The target is a MarR family transcriptional regulator from Actinomycetes.

Target sequence: MLPRITPDERTLVAAADARLVDVLTSAQRILSRDLAERLGEEAVSVEQWRVLRTLANAAGTSMSELAEQVQIPAPSLTRLVDLLVDRAQVYRRQSARDGRRIDVHLSESGRELLPRLEAIAEAHERNVVRLLGGEAVAAMLDSLEQIAPPALPRDSPVHN

Starting minibinder sequence: SYLASDEEVREIIRLAKEEAAKEADKLSPAEQAQTFFGAFLSLIPPGVEFSDEQSEEARRELHRIRNA

Backbone model:
């Protein structure tokens, strides 16, 4: 069945030369590259920031729960967590409720670092929203969140 | 943080346009707009804020490039 193209749908297709998934891939690459550069000022990668942020919202997280929430393959996540442990930003500890369970926790050092990383990420998002338009970004997020896994809540408005 | 001057915003726009134009004969308007967007983001100094009018100016230029 050939897709039907209306005037609004023709504008979307013509404007993008590419499919929705291709546009999202390109946009993610551009946004992640800029964010990575800015987080690099604290010697932190985007993936490390996501792990630290996820741990801050929980009282301990198993490796499997963490891998699911940050969507990083388990082998890569293990190496990343090992690096964070070496930097004393996270630590592993047996669960008080289940001694066979090992949880990852944010250390005091990690808790001191995270607000600086969050400020960087919030400033980056404000710049993106300014360039794209706040209403357009909000509508896009509302649509995409219908198909995305549950996300960590955002606490601070970043719009001027 | 501090509000950018109009001159600062226009200079960032100008530089991002120059970057988008560098291989314009090889790039589609969509690719040029992506280049403009990335260059613009990279040029914003830490702690700088834009007014609504300044943001709209940048957004209009992005749309102009995209729809050329």
């Amino acid at each position: 069945m050939l897709p039907r193209i209306t005037p609004d749908e023709r504008t979307l297709v013509a404007a993008a030369d590419a499919r929705l998934v291709d546009v999202l891939t390109s946009a993610q690459r551009i946004l992640s590259r800029d964010l990575a550069e800015r987080l690099g000022e604290e010697a932190v990668s985007v993936e490390q920031w996501r792990v630290l942020r996820t741990l801050a919202n929980a009282a301990g997280t198993s490796m499997s729960e963490l891998a699911e929430q940050v969507q990083i393959p388990a082998p890569s996540l293990t190496r990343l967590v090992d690096l964070l442990v070496d930097r004393a930003q996270v630590y592993r500890r047996q669960s008080a409720r289940d001694g066979r369970r090992i949880d990852v926790h944010l250390s005091e050092s990690g808790r001191e670092l995270l607000p600086r990383l969050e400020a960087i990420a919030e400033a980056h998002e404000r710049n993106v929203v300014r360039l794209l338009g706040g209403e357009a970004v909000a509508a896009m997020l509302d649509s995409l969140e219908q198909i995305a896994p549950p996300a960590l809540p955002r606490d601070s408005p970043v719009h001027n | 943080s501090y509000l950018a001057s109009d001159e600062e915003v226009r200079e960032i726009i100008r530089l991002a346009k120059e970057e988008a134009a560098k291989e314009a004969d090889k790039l589609s308007p969509a690719e040029q707009a992506q280049t403009f967007f990335g260059a613009f983001l990279s040029l914003i100094p830490p702690g700088v804020e834009f007014s609504d009018e300044q943001s709209e100016e940048a957004r209009r230029e992005l749309h102009r490039i995209r729809n050329a």

All structures and binding effects described here are computed, not measured.

In silico, the G38R + S55K + A58I variant's affinity declines relative to the parent sequence, here the starting design. The binder's G38, in helix 2, grazes target I30, while in helix 3, S55 rests against target R130 and A58 brushes L131. The variant has no reliable docking. Larger side chains may crowd these sites, and lysine may repel R130.

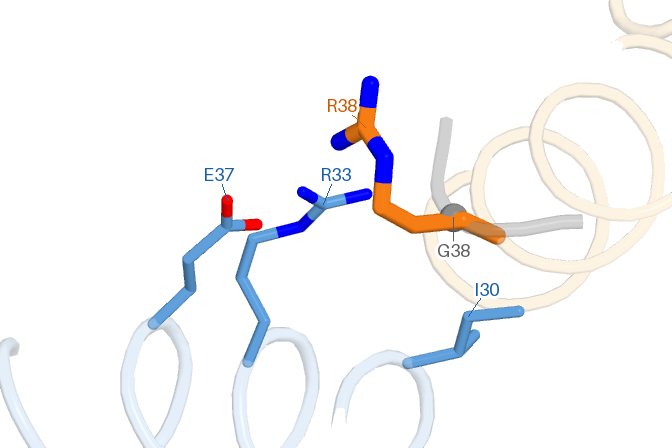
Close-up of G38R with target I30, R33 and E37, showing the old side chain in gray, the new one in orange and target residues in blue. These views use one predicted model apiece and draw its polar contacts as dashes; the discussion ignores those that don't recur across predictions.

Predicted affinity following Q34R + F50L turns out about the same, and the parent sequence is kept. In helix 2, arginine lies against target I30 as glutamine did, plausibly through its aliphatic stem. Loop position 50 trades packing against target R130 for a backbone hydrogen bond to it, perhaps an even exchange.

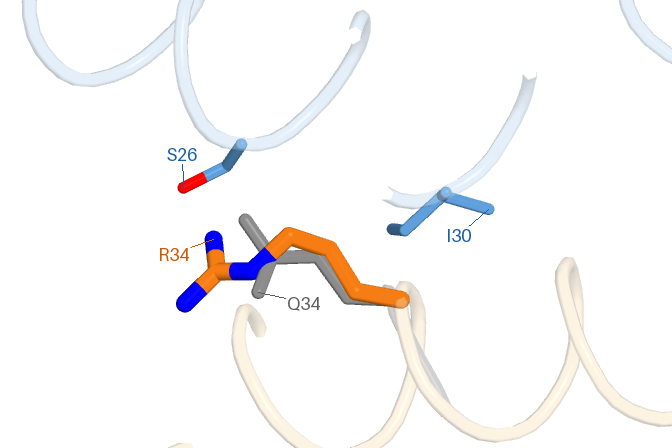
Close-up of Q34R with target S26 and I30.

Under F37L + R59H, predicted affinity goes down. The binder's F37, in helix 2, sits among target I30, L31, L131 and L132. Its R59, in helix 3, hydrogen-bonds to the backbone of target R130 and lies along L131, L132 and G133. No dependable pose remains, possibly because leucine fills less of the hydrophobic patch and histidine lacks arginine's reach.

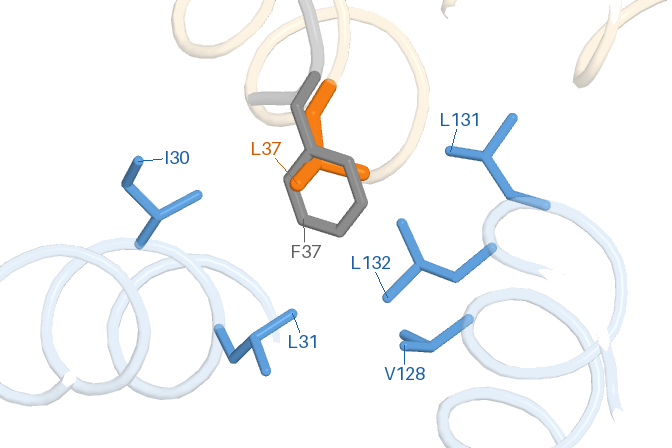
Close-up of F37L with target I30, L31, V128, L131 and L132.

The model suggests that Q34K + L41I leaves affinity lower than before. The binder's Q34 touches target I30, and L41, also in helix 2, nestles against target D34, N127 and V128, with a backbone hydrogen bond to R38. The variant's placement is uncertain. Isoleucine branches nearer the backbone than leucine and may fit poorly, although the lysine could also be responsible.

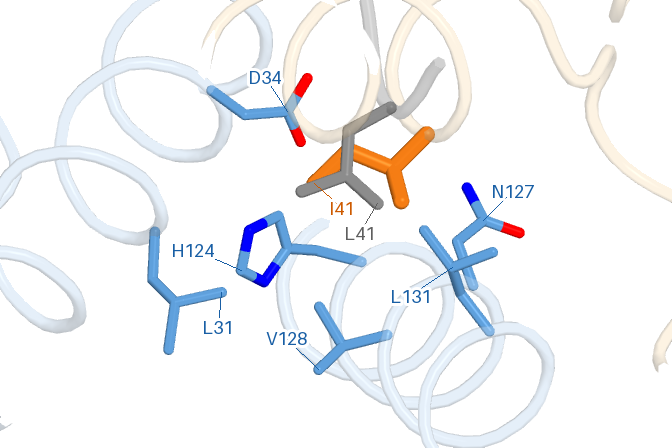
Close-up of L41I with target L31, D34, H124, N127, V128 and L131.

In our computational screen, L41D + S55A is predicted to weaken binding, and no convincing complex forms. Aspartate replaces the binder's leucine with a negative charge beside target D34 and nonpolar V128. That seems costlier than removing the hydroxyl from S55, next to target R130.

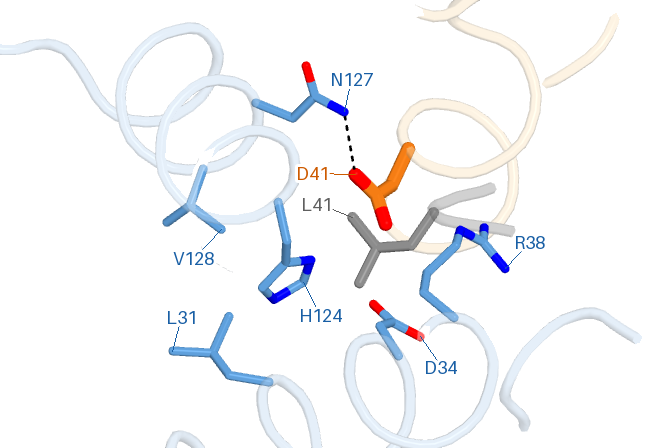
Close-up of L41D with target L31, D34, R38, H124, N127 and V128.

In silico, the L41I + L62K variant's affinity falls below that of the parent sequence. The binder's L62, in helix 3, only skims target L131 and L132, where a charge may be unwelcome. Docking is again unreliable. Since L41I now fares badly with different partners, leucine's shape probably matters as well as its hydrophobicity.

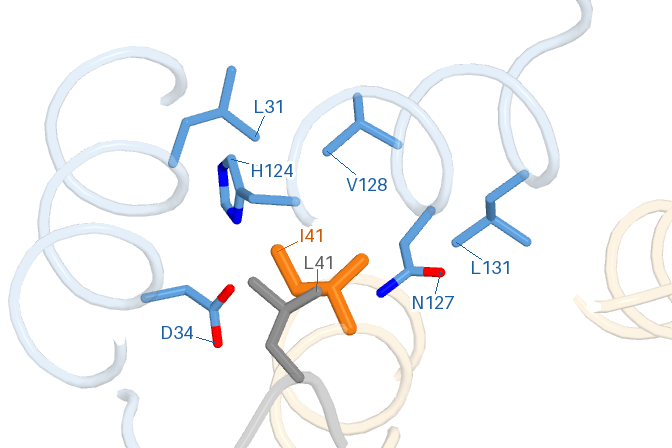
Close-up of L41I with target L31, D34, H124, N127, V128 and L131.

Predicted affinity following F37Y + E49R + D52E turns out lower, with no trustworthy pose. Tyrosine brings a hydroxyl to the nonpolar patch around target L31 and L131, and arginine reverses the charge of loop residue E49, which brushes target R130. Either could be costly. The binder's D52, in helix 3, has no lasting contact to lose.

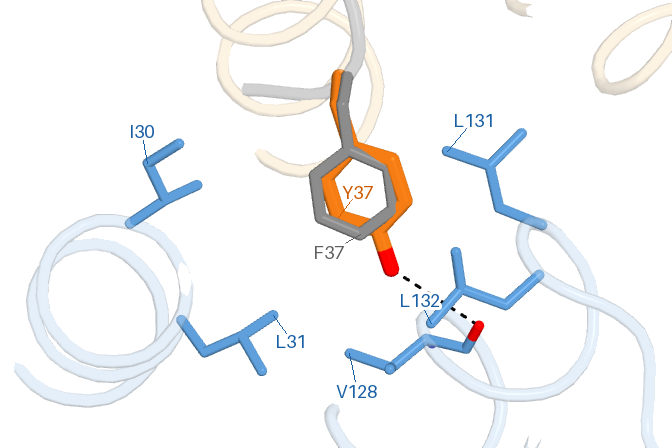
Close-up of F37Y with target I30, L31, V128, L131 and L132.

Under T35I + G38A + D52E, predicted affinity goes up, and this variant becomes the parent sequence. In helix 2, I35 now grazes target I5, and A38 reaches I5 as well as I30. The binder's S42 gains a backbone hydrogen bond to target R38, while E52 stays out of contact. Modest nonpolar additions may help, and alanine favors a helix more than glycine does, but no mutation is tested alone.

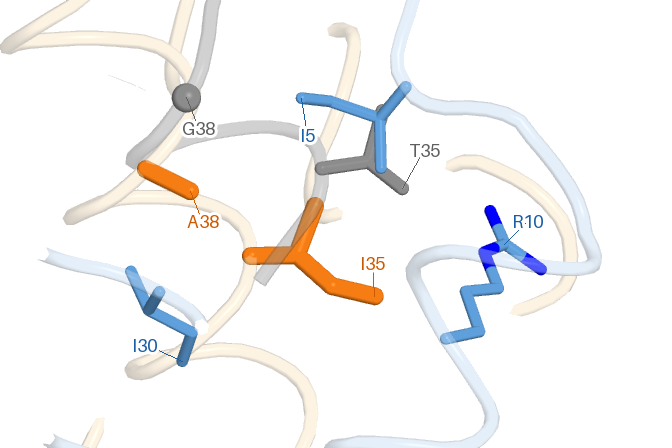
Close-up of G38A and T35I with target I5, R10 and I30.

The model suggests that E23Y + L41Y leaves affinity far lower than before, without a credible binding mode. The binder's loop residue E23 makes no regular contact, so the likelier cause is a bulky ring where L41 fits against target D34, N127 and V128.

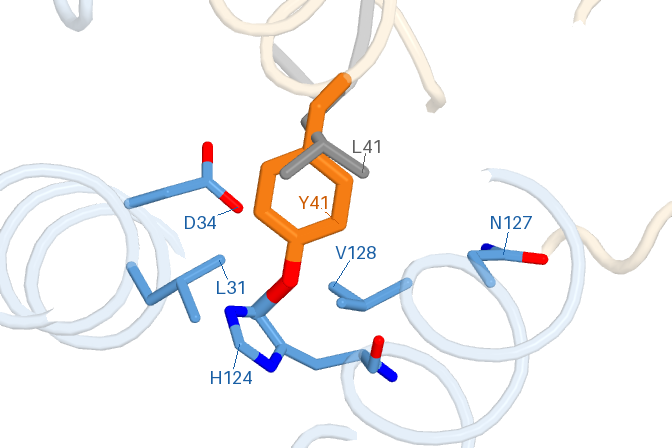
Close-up of L41Y with target L31, D34, H124, N127 and V128.

In our computational screen, Q34I + A39M + S42M is predicted to weaken binding greatly. In helix 2 of the parent sequence, Q34 meets target I30, A39 skims I5, and S42 hydrogen-bonds through its backbone to R38. The variant cannot be placed with confidence. Methionines may be too long for sites that held small residues.

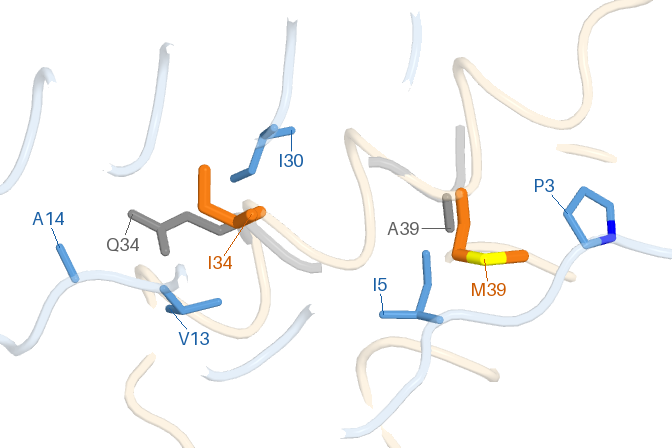
Close-up of Q34I and A39M, laid onto the earlier design's pose, with target P3, I5, V13, A14 and I30.

In silico, the L43A + P46I + F50I variant's affinity improves over the parent sequence, which it replaces. Position 43, in helix 2, gives up its contact with target P3. In the loop, I46 settles against target R38 and E41, which proline only brushed, and I50 meets L131 and forms backbone hydrogen bonds to N127 and R130. The binder's V48 gains a backbone bond to target N127, and E49 reaches A123. In helix 2, L41 exchanges target N127 for L131, and F37 loses V128. A better-seated loop plausibly outweighs the losses.

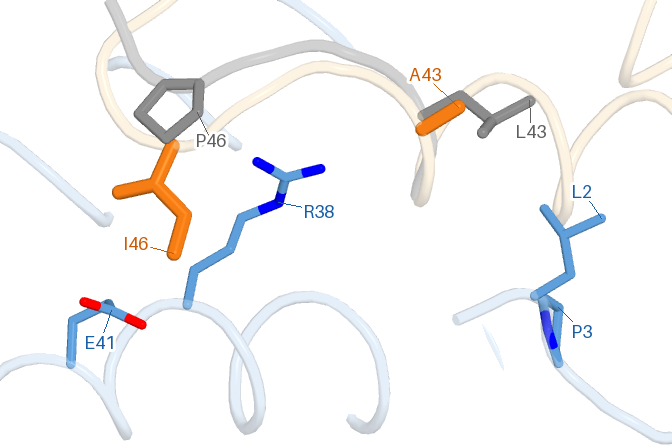
Close-up of P46I and L43A with target L2, P3, R38 and E41.

Predicted affinity following A39D + E49F turns out much lower, and the pose becomes uncertain. The binder's A39 has no persistent contact by now, whereas E49 lies against target A123 and R126 and forms salt bridges with R126 and R130. Phenylalanine cannot pair with those charges, which probably contributes.

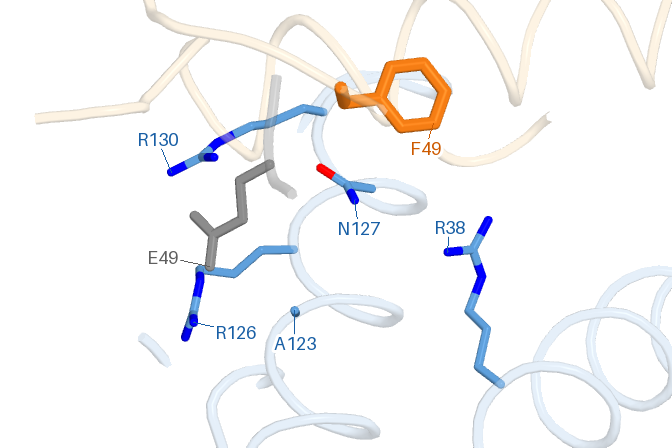
Close-up of E49F, laid onto the earlier design's pose, with target R38, A123, R126, N127 and R130.

Under S42N + P45Y + S51Q, predicted affinity drops sharply, leaving no reliable complex. The binder's S42 lightly touches target D34 and R38, while loop residues P45 and S51 skim target R38 and R130, respectively. Such faint contacts do not explain the loss, though added bulk or removing proline could distort the loop.

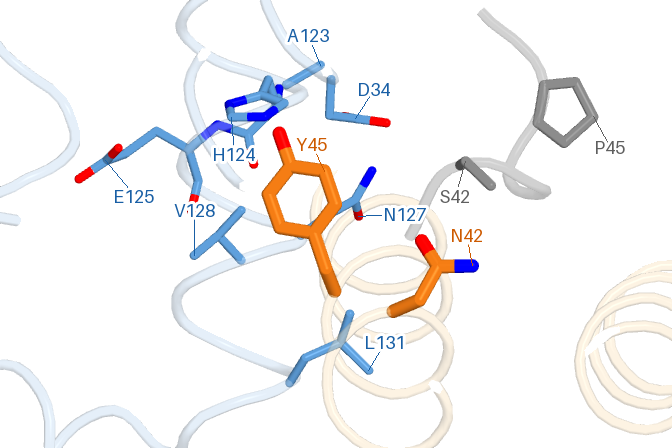
Close-up of S42N and P45Y, laid onto the earlier design's pose, with target D34, A123, H124, E125, N127, V128 and L131.

The model suggests that A38L + I46P + I50L leaves affinity far lower than before. The binder's L38 makes fuller contact with target I5, R10 and I30, but the loop loosens. P46 keeps target E41 and loses R38, and L50 keeps its backbone bond to R130 but loses N127 and L131. The binder's E49 also stops packing against target A123 and R126, and L41 leaves L131. The added helix contacts apparently cannot compensate.

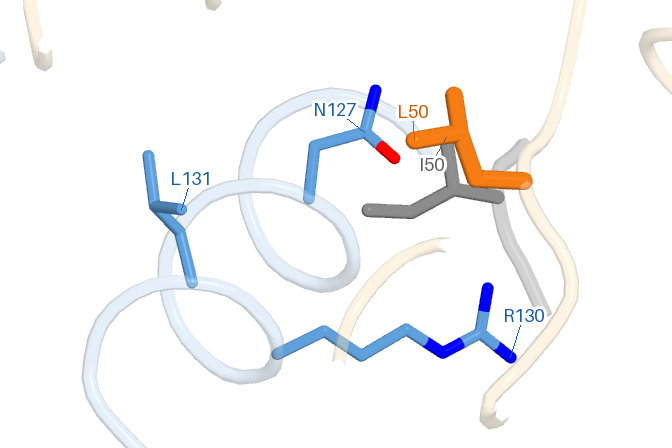
Close-up of I50L with target N127, R130 and L131.

In our computational screen, V48A + S55G is predicted to strengthen binding, and the pair enters the parent sequence. The binder's A48 retains the backbone bond to target N127, which needs no particular side chain, while G55 only grazes R130 and L131. Its I50 now leans on target R130 and R59 on L132, although L41 and I50 both lose L131. Smaller residues may let the loop and helix 3 resettle, but the contacts give no clear explanation.

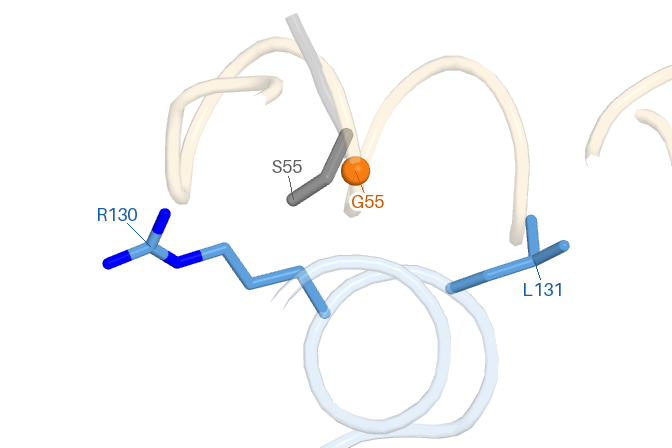
Close-up of S55G with target R130 and L131.

In silico, the E23D + E56R + L62W variant's affinity is on par with the parent sequence, which is retained. The binder's D23 gains a salt bridge with target R10. In helix 3, W62 reaches target L132, and R56 brushes R130 as glutamate did. The binder's Q34 also meets target I30, and R59 bonds to the backbone of L131. Extra contacts evidently need not raise predicted affinity.

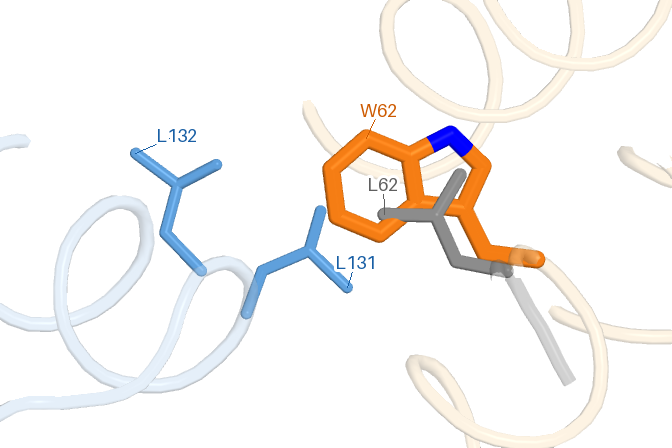
Close-up of L62W with target L131 and L132.

The best design, predicted to bind far better than the start, carries T35I + G38A + L43A + P46I + V48A + F50I + D52E + S55G: SYLASDEEVREIIRLAKEEAAKEADKLSPAEQAQIFFAAFLSAIPIGAEISEEQGEEARRELHRIRNA

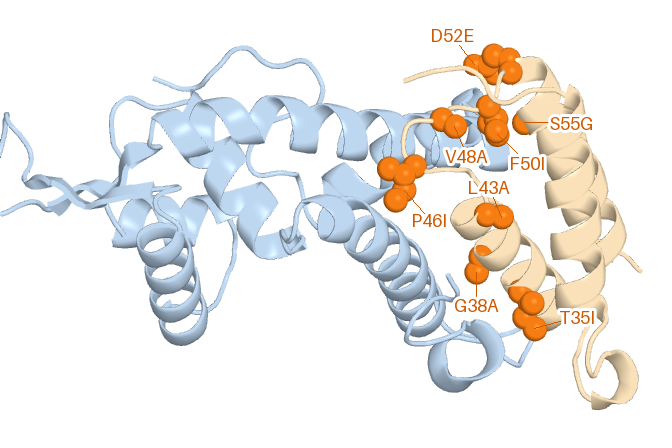
The whole final complex, with the target in pale blue, the binder in pale orange and side chains that differ from the start as orange spheres.

The predictions favor a nonpolar core on binder helix 2: F37 against target I30, L31, L131 and L132, F40 against L131, and L41 against D34 and V128. In the confidently modelled final complex, the binder's E31, Q34 and I35 also cover target L12. Beyond the core, they favor isoleucines at binder positions 46 and 50, with backbone hydrogen bonds from positions 41, 42 and 44 to target R38, and from 48 and 50 to N127. Acidic side chains suit the target's arginines, with E49 pairing with R126 and R130, and E52 now with R130. The binder's long R59 reaches the backbone of target R130.

Because mutations always come in groups, the cautions are inferences. The predictions favor keeping binder positions 38, 39, 42, 48 and 55 small, and they disfavor replacing F37 or L41 even with close relatives, removing the charge of E49, or adding bulk at the expense of the loop's hydrogen bonds.